# Fitting a minibinder to the helices of Mediator subunit 9

The surface covered by this binder was a stretch of helices, with leucine, valine, isoleucine and phenylalanine side chains lying among charged ones. It belonged to Mediator of RNA polymerase II transcription subunit 9, from the nematode Steinernema carpocapsae. The binder was an 82-residue miniprotein with three helices.

Target sequence: MNQDLTNCDRQLEQIRSSVLALLQAFEKGTGAEVKIRLRNVDAVFTEIRKRGAQMKDLENSEEHQHEKIESLKRRIEKKDAFLDLLNKS

Starting binder: MSEEEEKEILEIALKAIKKAADILELFAKKGPDGEKQAEELSDIIISIASRVAKIAKKNGKEKVLSEILLILKKISSFSLNN

The predicted pose of the binder on its target:
Amino acid sequence: MNQDLTNCDRQLEQIRSSVLALLQAFEKGTGAEVKIRLRNVDAVFTEIRKRGAQMKDLENSEEHQHEKIESLKRRIEKKDAFLDLLNKS
Amino acid sequence: MSEEEEKEILEIALKAIKKAADILELFAKKGPDGEKQAEELSDIIISIASRVAKIAKKNGKEKVLSEILLILKKISSFSLNN
């Protein structure tokens, strides 16, 4: 089912909430507030990393590694093609 | 913000950024939809790293700055999108 994807969405929302408070503290807060928000962000990351490490990997498979490699190659090719176009002007 | 506060911030921030890179790898293992969410996380990491790198440069903490840049290079997908 979609439970692993829902967990990723929930974890990302947790990260966004804590990071938003951190970024606001960087802009408008004191150094003490920045440290507090950073420690909170660090705690959230620690929990999520620990929970993620306990989850069963869906993909140690060769197919997943190929998909990831191909996605990266396509992104590199698009950037290189764009830069080549700019350089020929 | 005092120099001592900025040193503490750099230490905590570098630790957190390293954990975020680990989480990015975990998201990527959840298949193509997880990779999409990993890209969103990489944008978040860039935002944090930008602010921390400015503090590291201001304080002459070249080792911290180098470590941040290496982590950003490891998260290669975000630099290719920017």

All structures and binding outcomes here were predicted by computer, and none was measured. Each candidate added mutations to the template, meaning the best design so far, and was compared with it. Mutations were carried forward only when a candidate came out ahead. Residues belong to the binder unless marked as the target's.

## The first helix and its neighbors

Candidate 1 combined p.Ala16Ile and p.Ala20Leu in the middle of the first helix. Both alanines lay against target Phe45, and Ala16 also touched target Asp42. The result was a large predicted loss. The binder could no longer be placed reliably, which suggested that the helices sat too close here to admit at least one of the bulkier side chains.

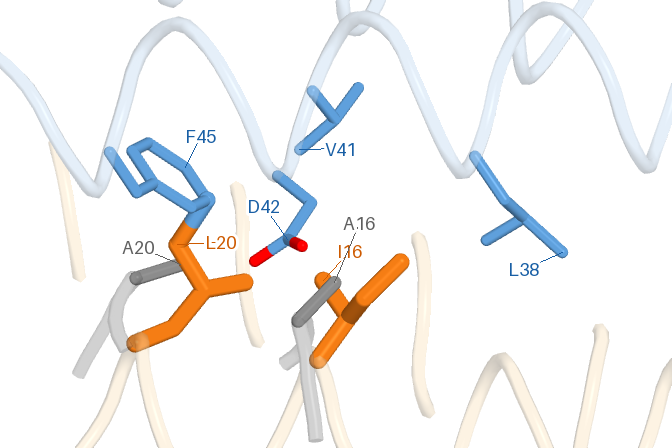
Mutations p.Ala16Ile and p.Ala20Leu beside target Leu38, Val41, Asp42 and Phe45, with old side chains in gray, new ones in orange and target residues in blue. Here and below, any dashes link polar atoms that lie close in one sampled model; a bond that most other predictions lack is treated as absent in the text.

Candidate 2 paired p.Asp22Phe with p.Ile44Gln. Asp22 had formed a salt bridge, a pairing of opposite charges, with target Arg49, while Ile44 on the second helix rested on target Ile15 and Val19. This candidate came out far behind in the prediction, with no dependable binding pose. Either removing the charge pair or putting a polar amide on a greasy patch could have been responsible.

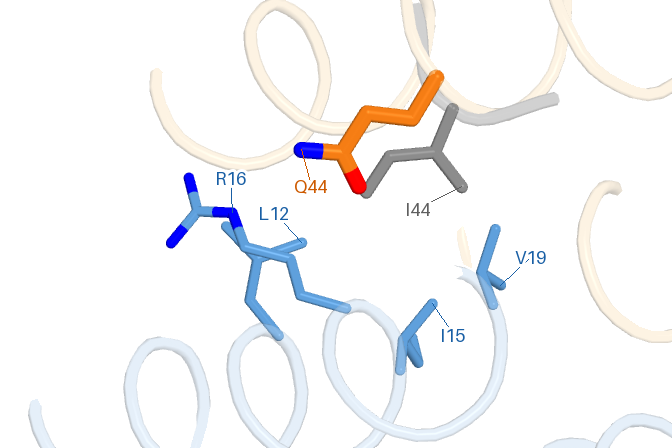
Mutation p.Ile44Gln, overlaid on the template's pose, with target Leu12, Ile15, Arg16 and Val19.

In candidate 3, the mutations were p.Lys19Trp and p.Ser79Glu. Lys19 had bridged to target Asp42, hydrogen-bonded to target Thr46 and lain along target Phe45 and Arg49, despite sharing the arginine's charge. Ser79, on the third helix, had no consistent partner. A large predicted loss followed, and the binder's placement became uncertain. Tryptophan's inability to form the salt bridge was a plausible cause, though the glutamate may have contributed.

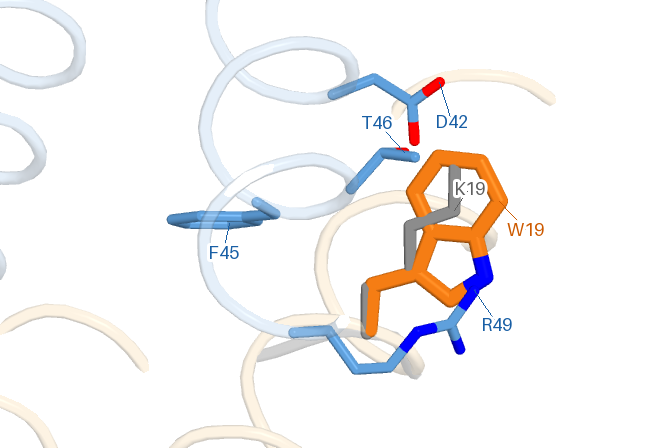
Mutation p.Lys19Trp, overlaid on the template's pose, with target Asp42, Phe45, Thr46 and Arg49.

Candidate 4 changed the same lysine through p.Lys19Arg and added p.Glu40Lys. On the second helix, Glu40 had touched target Leu12 and paired with target Arg16. The prediction put this candidate behind. Arg19 kept target Asp42 and Phe45 but lost the hydrogen bond to target Thr46, while Lys40 switched to a salt bridge with target Asp9. The binder shifted, and its N-terminal end lost contacts with target Gly31 and Lys35. The new charge pair apparently did not make up for what was disturbed.

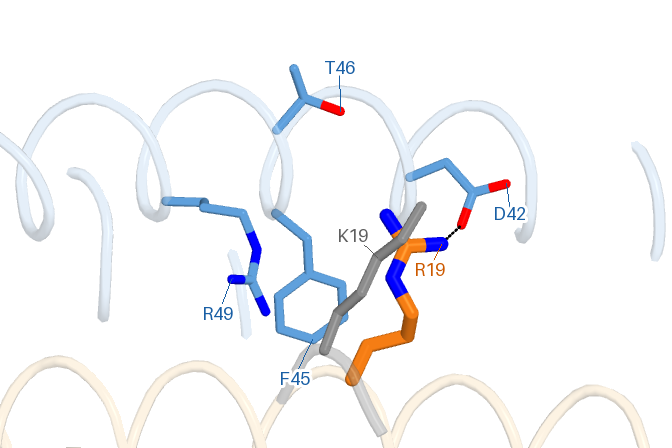
Mutation p.Lys19Arg among target Asp42, Phe45, Thr46 and Arg49.

Candidate 5 carried p.Asp22Asn and p.Ile23Glu. Next to Asp22's salt bridge with target Arg49, Ile23 had nestled among target Phe45, Ile48 and Arg49. The pair fell far behind in the prediction and yielded no trustworthy pose. Burying a charge among hydrophobic side chains is costly, making Glu23 the likelier culprit, although it was never tested alone.

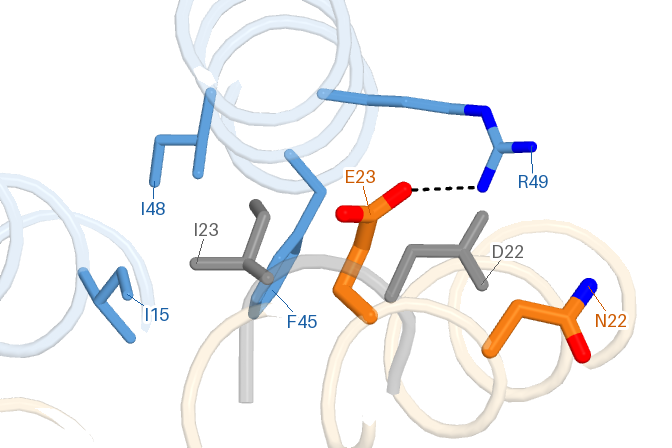
Mutations p.Ile23Glu and p.Asp22Asn with target Ile15, Phe45, Ile48 and Arg49.

Nearer the N-terminus, candidate 6 introduced p.Ile9Lys and p.Ile12Leu. Ile9 had met target Val34, Lys35 and Leu38, and Ile12 had met target Leu38 and Arg39. The predicted loss was large, and no convincing complex emerged. Lys9 probably gave up hydrophobic packing while bringing a positive charge close to target Lys35, but the altered shape at position 12 could also have mattered.

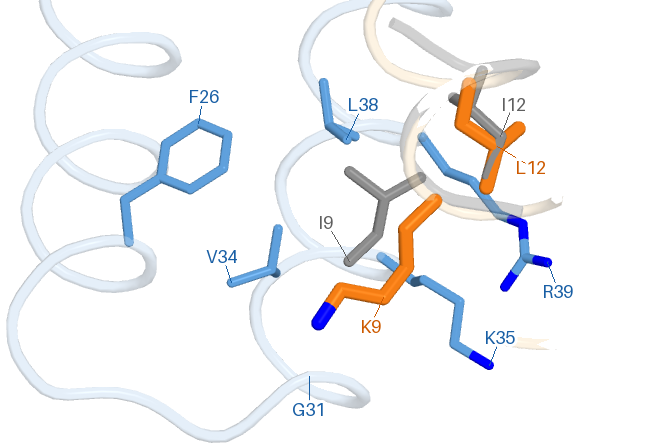
Mutations p.Ile9Lys and p.Ile12Leu, overlaid on the template's pose, with target Phe26, Gly31, Val34, Lys35, Leu38 and Arg39.

## Along the second helix

Candidate 7 brought together p.Asp33Gly and p.Arg51Lys. Asp33 had leaned on target Leu5, and Arg51 on target Leu23 and Phe26. It came out ahead in the prediction, and both mutations entered the template. Lys51 kept the arginine's partners, while Gly33 only grazed target Leu5. Elsewhere, Lys73 reached target Leu83 and Lys30 lost its packing against target Met55. These contacts offered no clear explanation for the gain.

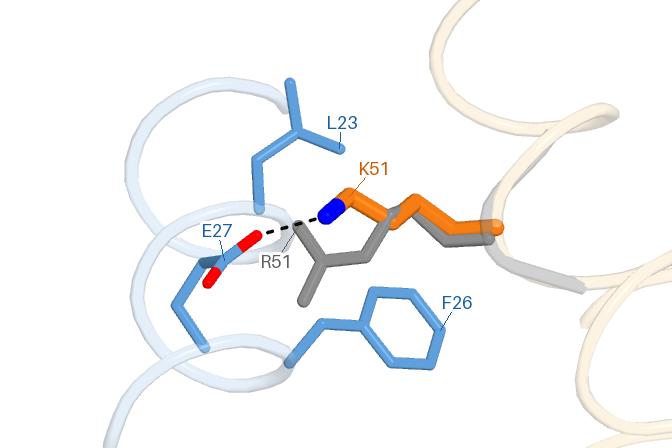
Mutation p.Arg51Lys with target Leu23, Phe26 and Glu27, the old binder overlaid on the new pose.

Candidate 8 made a single mutation, p.Gln37Ile. The glutamine had sat against target Cys8 and Leu12 and hydrogen-bonded to target Asp9. A predicted gain made this the new template. Ile37 kept the packing without the hydrogen bond, suggesting that the patch suited a nonpolar side chain.

The pose also moved, so the benefit may have been spread out. Phe27 gained target Ile48, Ile9 gained target Gly31 and Glu5 bridged to target Lys35, while some packing around target Asp42 and Arg49 was lost.

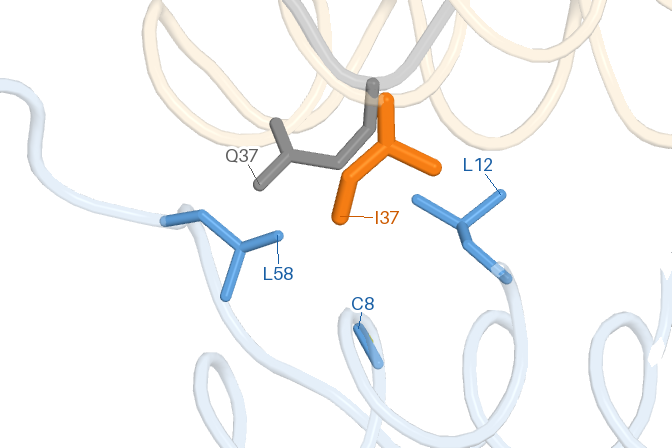
Mutation p.Gln37Ile with target Cys8, Leu12 and Leu58, the old binder overlaid on the new pose.

For candidate 9, p.Glu8Gly accompanied p.Ile55Leu. Glu8 had formed a salt bridge with target Lys35, and Ile55 had rested on target Phe26. The prediction was essentially unchanged, so neither was kept. Gly8 made no lasting contact and Leu55 only brushed target Phe26. New contacts, Leu26 with target Ala53 and Lys30 with target Leu58, may have offset those losses.

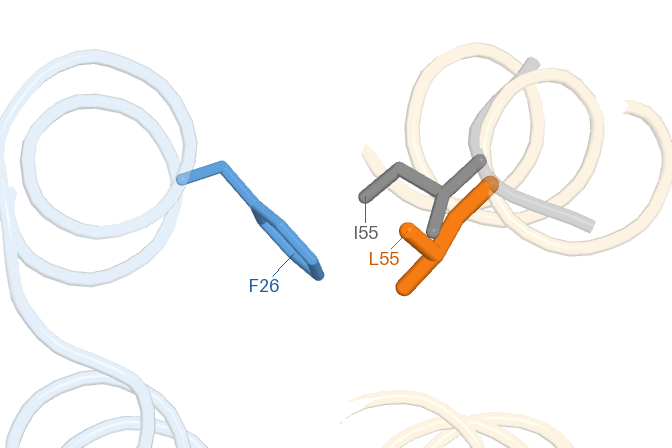
Mutation p.Ile55Leu beside target Phe26.

## The third helix

Candidate 10 tested p.Leu80Val. Leu80 had touched target Ile76 in the starting design but had no regular partner in the current template. The candidate came out about level in the prediction and was set aside. Val80 also lacked a regular partner, which probably explained the indifference, although Glu39 and Ser50 picked up target contacts elsewhere.

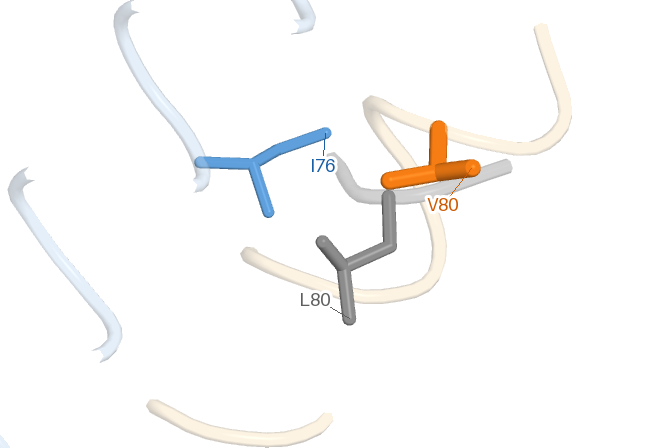
Mutation p.Leu80Val with target Ile76.

Candidate 11, p.Leu69Met, altered another leucine without a consistent target contact. It brought no appreciable predicted change, and the template stood. The longer, flexible methionine reached target Leu86 and Ser89, while Glu5 lost its bridge to target Lys35. Extra contact with the target's C-terminal end seemed to offer little net benefit.

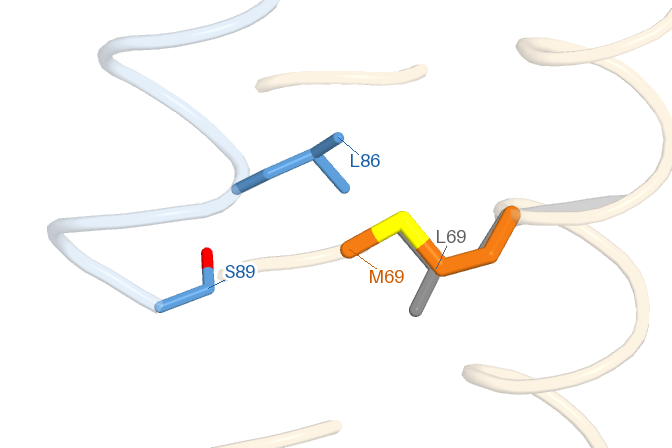
Mutation p.Leu69Met with target Leu86 and Ser89.

## The turn between the first two helices, and the faces on either side

Candidate 12 combined p.Lys36Arg and p.Ile46Thr. Lys36 had only skimmed target Asp9, and Ile46 had no persistent contact with the target. This pair produced a predicted gain and was carried forward. Arg36 formed a salt bridge with target Asp9, while Thr46 stayed out of the interface. Leu26, Lys30 and Lys51 also gained contacts with target Ala53, Leu58 and Glu27, respectively. Arginine's longer reach and broad charged tip offered a likely explanation, but its effect was not separated from the threonine's.

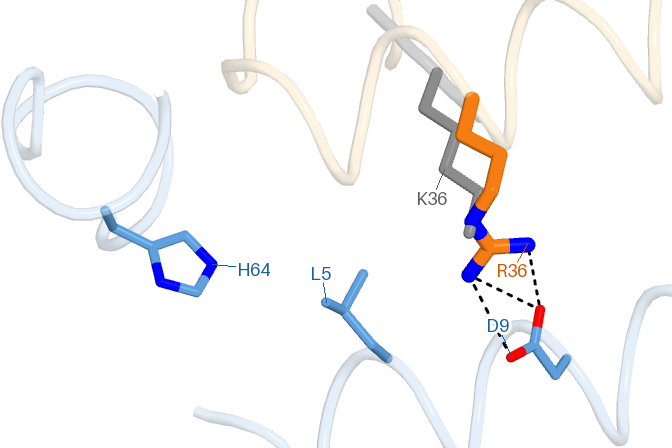
Mutation p.Lys36Arg with target Leu5, Asp9 and His64.

In candidate 13, p.Lys30Glu reversed a charge at the end of the first helix. Lys30 had donated hydrogen bonds to the backbone of target Gly52 and Met55 and lain against target Leu58. It came out behind in the prediction. Glu30 made only glancing contact with target Met55 and Lys56. A carboxylate cannot donate hydrogen bonds to backbone carbonyls as lysine does, which probably accounted for the loss.

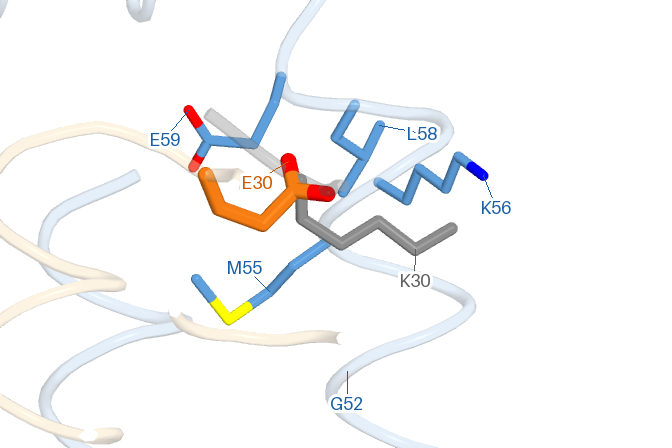
Mutation p.Lys30Glu with target Gly52, Met55, Lys56, Leu58 and Glu59.

Candidate 14 joined p.Lys19Phe to p.Ile44Ala. Lys19 still held its polar links to target Asp42 and Thr46, and Ile44 covered target Ile15, Arg16 and Val19. The outcome was a predicted loss. Phe19 lay against the lysine's neighbors without the salt bridge or hydrogen bond, and Ala44 reached only target Val19. The missing polar links, the thinner packing or both could have been to blame.

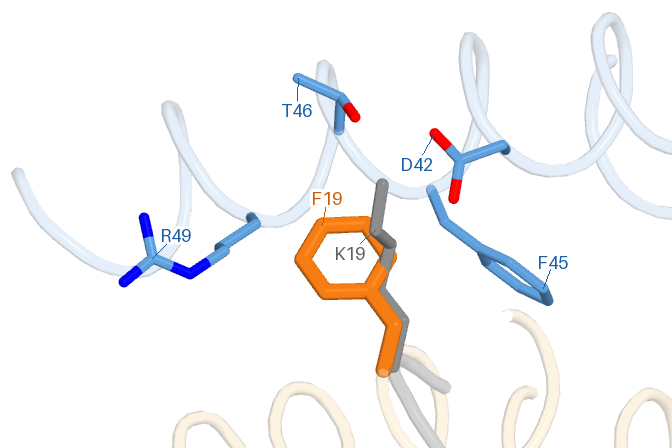
Mutation p.Lys19Phe with target Asp42, Phe45, Thr46 and Arg49, the old binder overlaid on the new pose.

Candidate 15 consisted of p.Phe27Val and p.Ile48Met. The ring of Phe27 had spanned target Cys8, Ile48, Gly52 and Met55, while the binder's own Ile48 touched target Val19. The prediction placed it far behind. Val27 kept no stable contact, and Lys30 lost its hydrogen bond to target Gly52, although Met48 added target Leu22 and Phe45. That pattern pointed toward the missing ring, without excluding a poor fit for methionine.

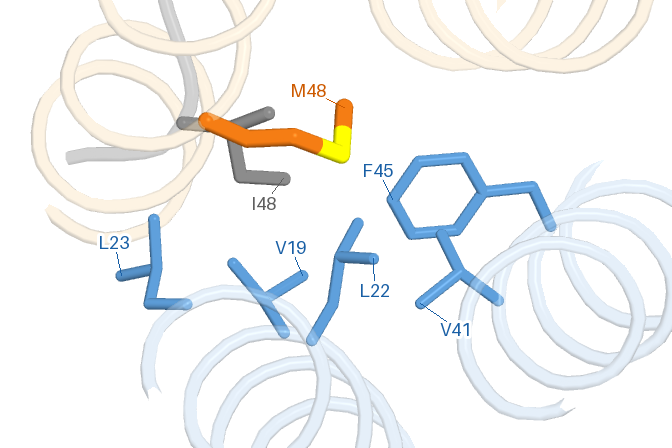
Mutation p.Ile48Met with target Val19, Leu22, Leu23, Val41 and Phe45.

Candidate 16 changed both ends of the first helix with p.Glu5Lys and p.Lys29Phe. Glu5 had touched target Gly31, and Lys29 had no settled partner in this template. A predicted loss resulted. Lys5 fell out of contact, whereas Phe29 met target Lys68, Ile69 and Leu72 and made a backbone hydrogen bond to target Asn60. Meanwhile, Ile9 left target Phe26 and Lys30 left target Leu58, so the new patch may have come at the expense of existing ones.

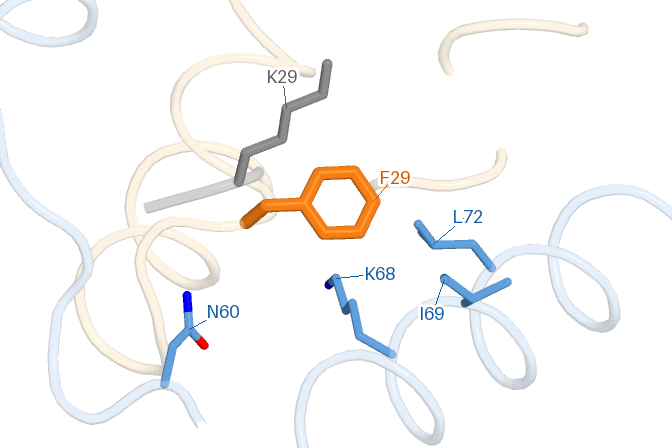
Mutation p.Lys29Phe with target Asn60, Lys68, Ile69 and Leu72, the old binder overlaid on the new pose.

Candidate 17 coupled p.Glu8Arg with p.Lys30Glu. Glu8 had paired with target Lys35, and Lys30 had engaged target Gly52, Met55 and Leu58. The combination came out behind in the prediction. Arg8 found no lasting partner, and Glu30 rested on target Lys56 without the backbone hydrogen bonds. Since p.Lys30Glu had already lost on its own, it may have been enough to explain this result.

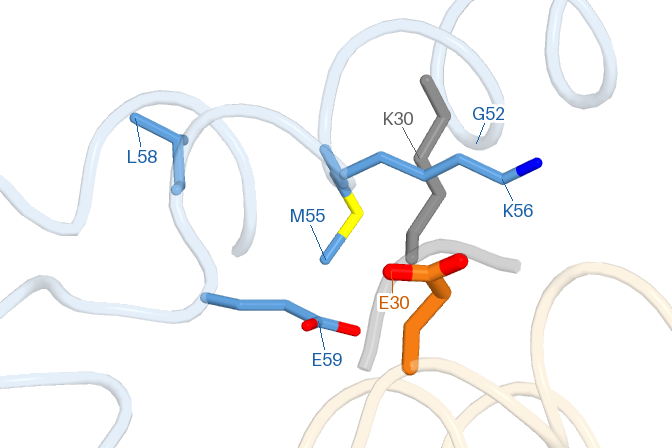
Mutation p.Lys30Glu in candidate 17, with target Gly52, Met55, Lys56, Leu58 and Glu59.

## The whole interface

The best design was candidate 12, carrying p.Asp33Gly, p.Lys36Arg, p.Gln37Ile, p.Ile46Thr and p.Arg51Lys. It came out far ahead of the starting binder in the prediction, with a confidently modelled interface.

Final binder: MSEEEEKEILEIALKAIKKAADILELFAKKGPGGERIAEELSDIITSIASKVAKIAKKNGKEKVLSEILLILKKISSFSLNN

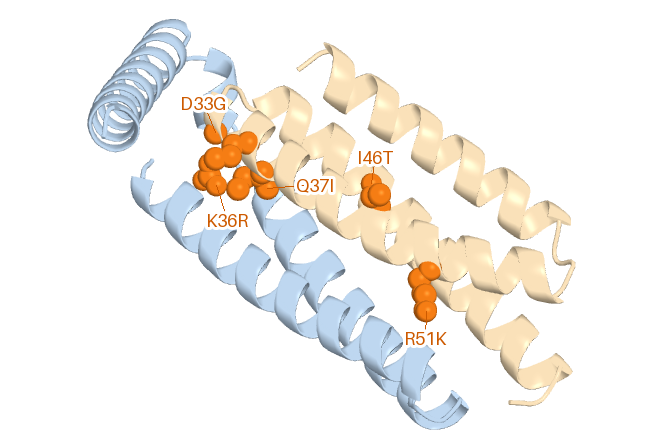
The final complex, with the target in pale blue, the binder in pale orange and side chains that differ from the start as orange spheres.

The predictions favored a hydrophobic face built from the first two helices. It placed Ile9 by target Val34, Ile23 on target Phe45 and Ile48, and the large ring of Phe27 between target Cys8 and Met55. Ile37 covered target Cys8 and Leu12, and Ile44 covered target Ile15 and Val19. Small alanines were preferred to a bulky pair at positions 16 and 20. Among these choices only Ile37 was tested alone, so the others remained inferences from paired mutations.

Around that face, the predictions favored well-matched polar partners: Lys19 for target Asp42 and Thr46, Arg36 for target Asp9, Glu40 for target Arg16 and, most directly shown, Lys30 rather than glutamate for the backbone of target Gly52 and Met55. Changing the third helix's leucines made little difference. The mutations to avoid, as far as the predictions could tell, were those that put polar or charged groups into the hydrophobic face, crowded target Phe45, shrank Phe27 or Ile44, or removed the hydrogen bonds of Lys19 and Lys30.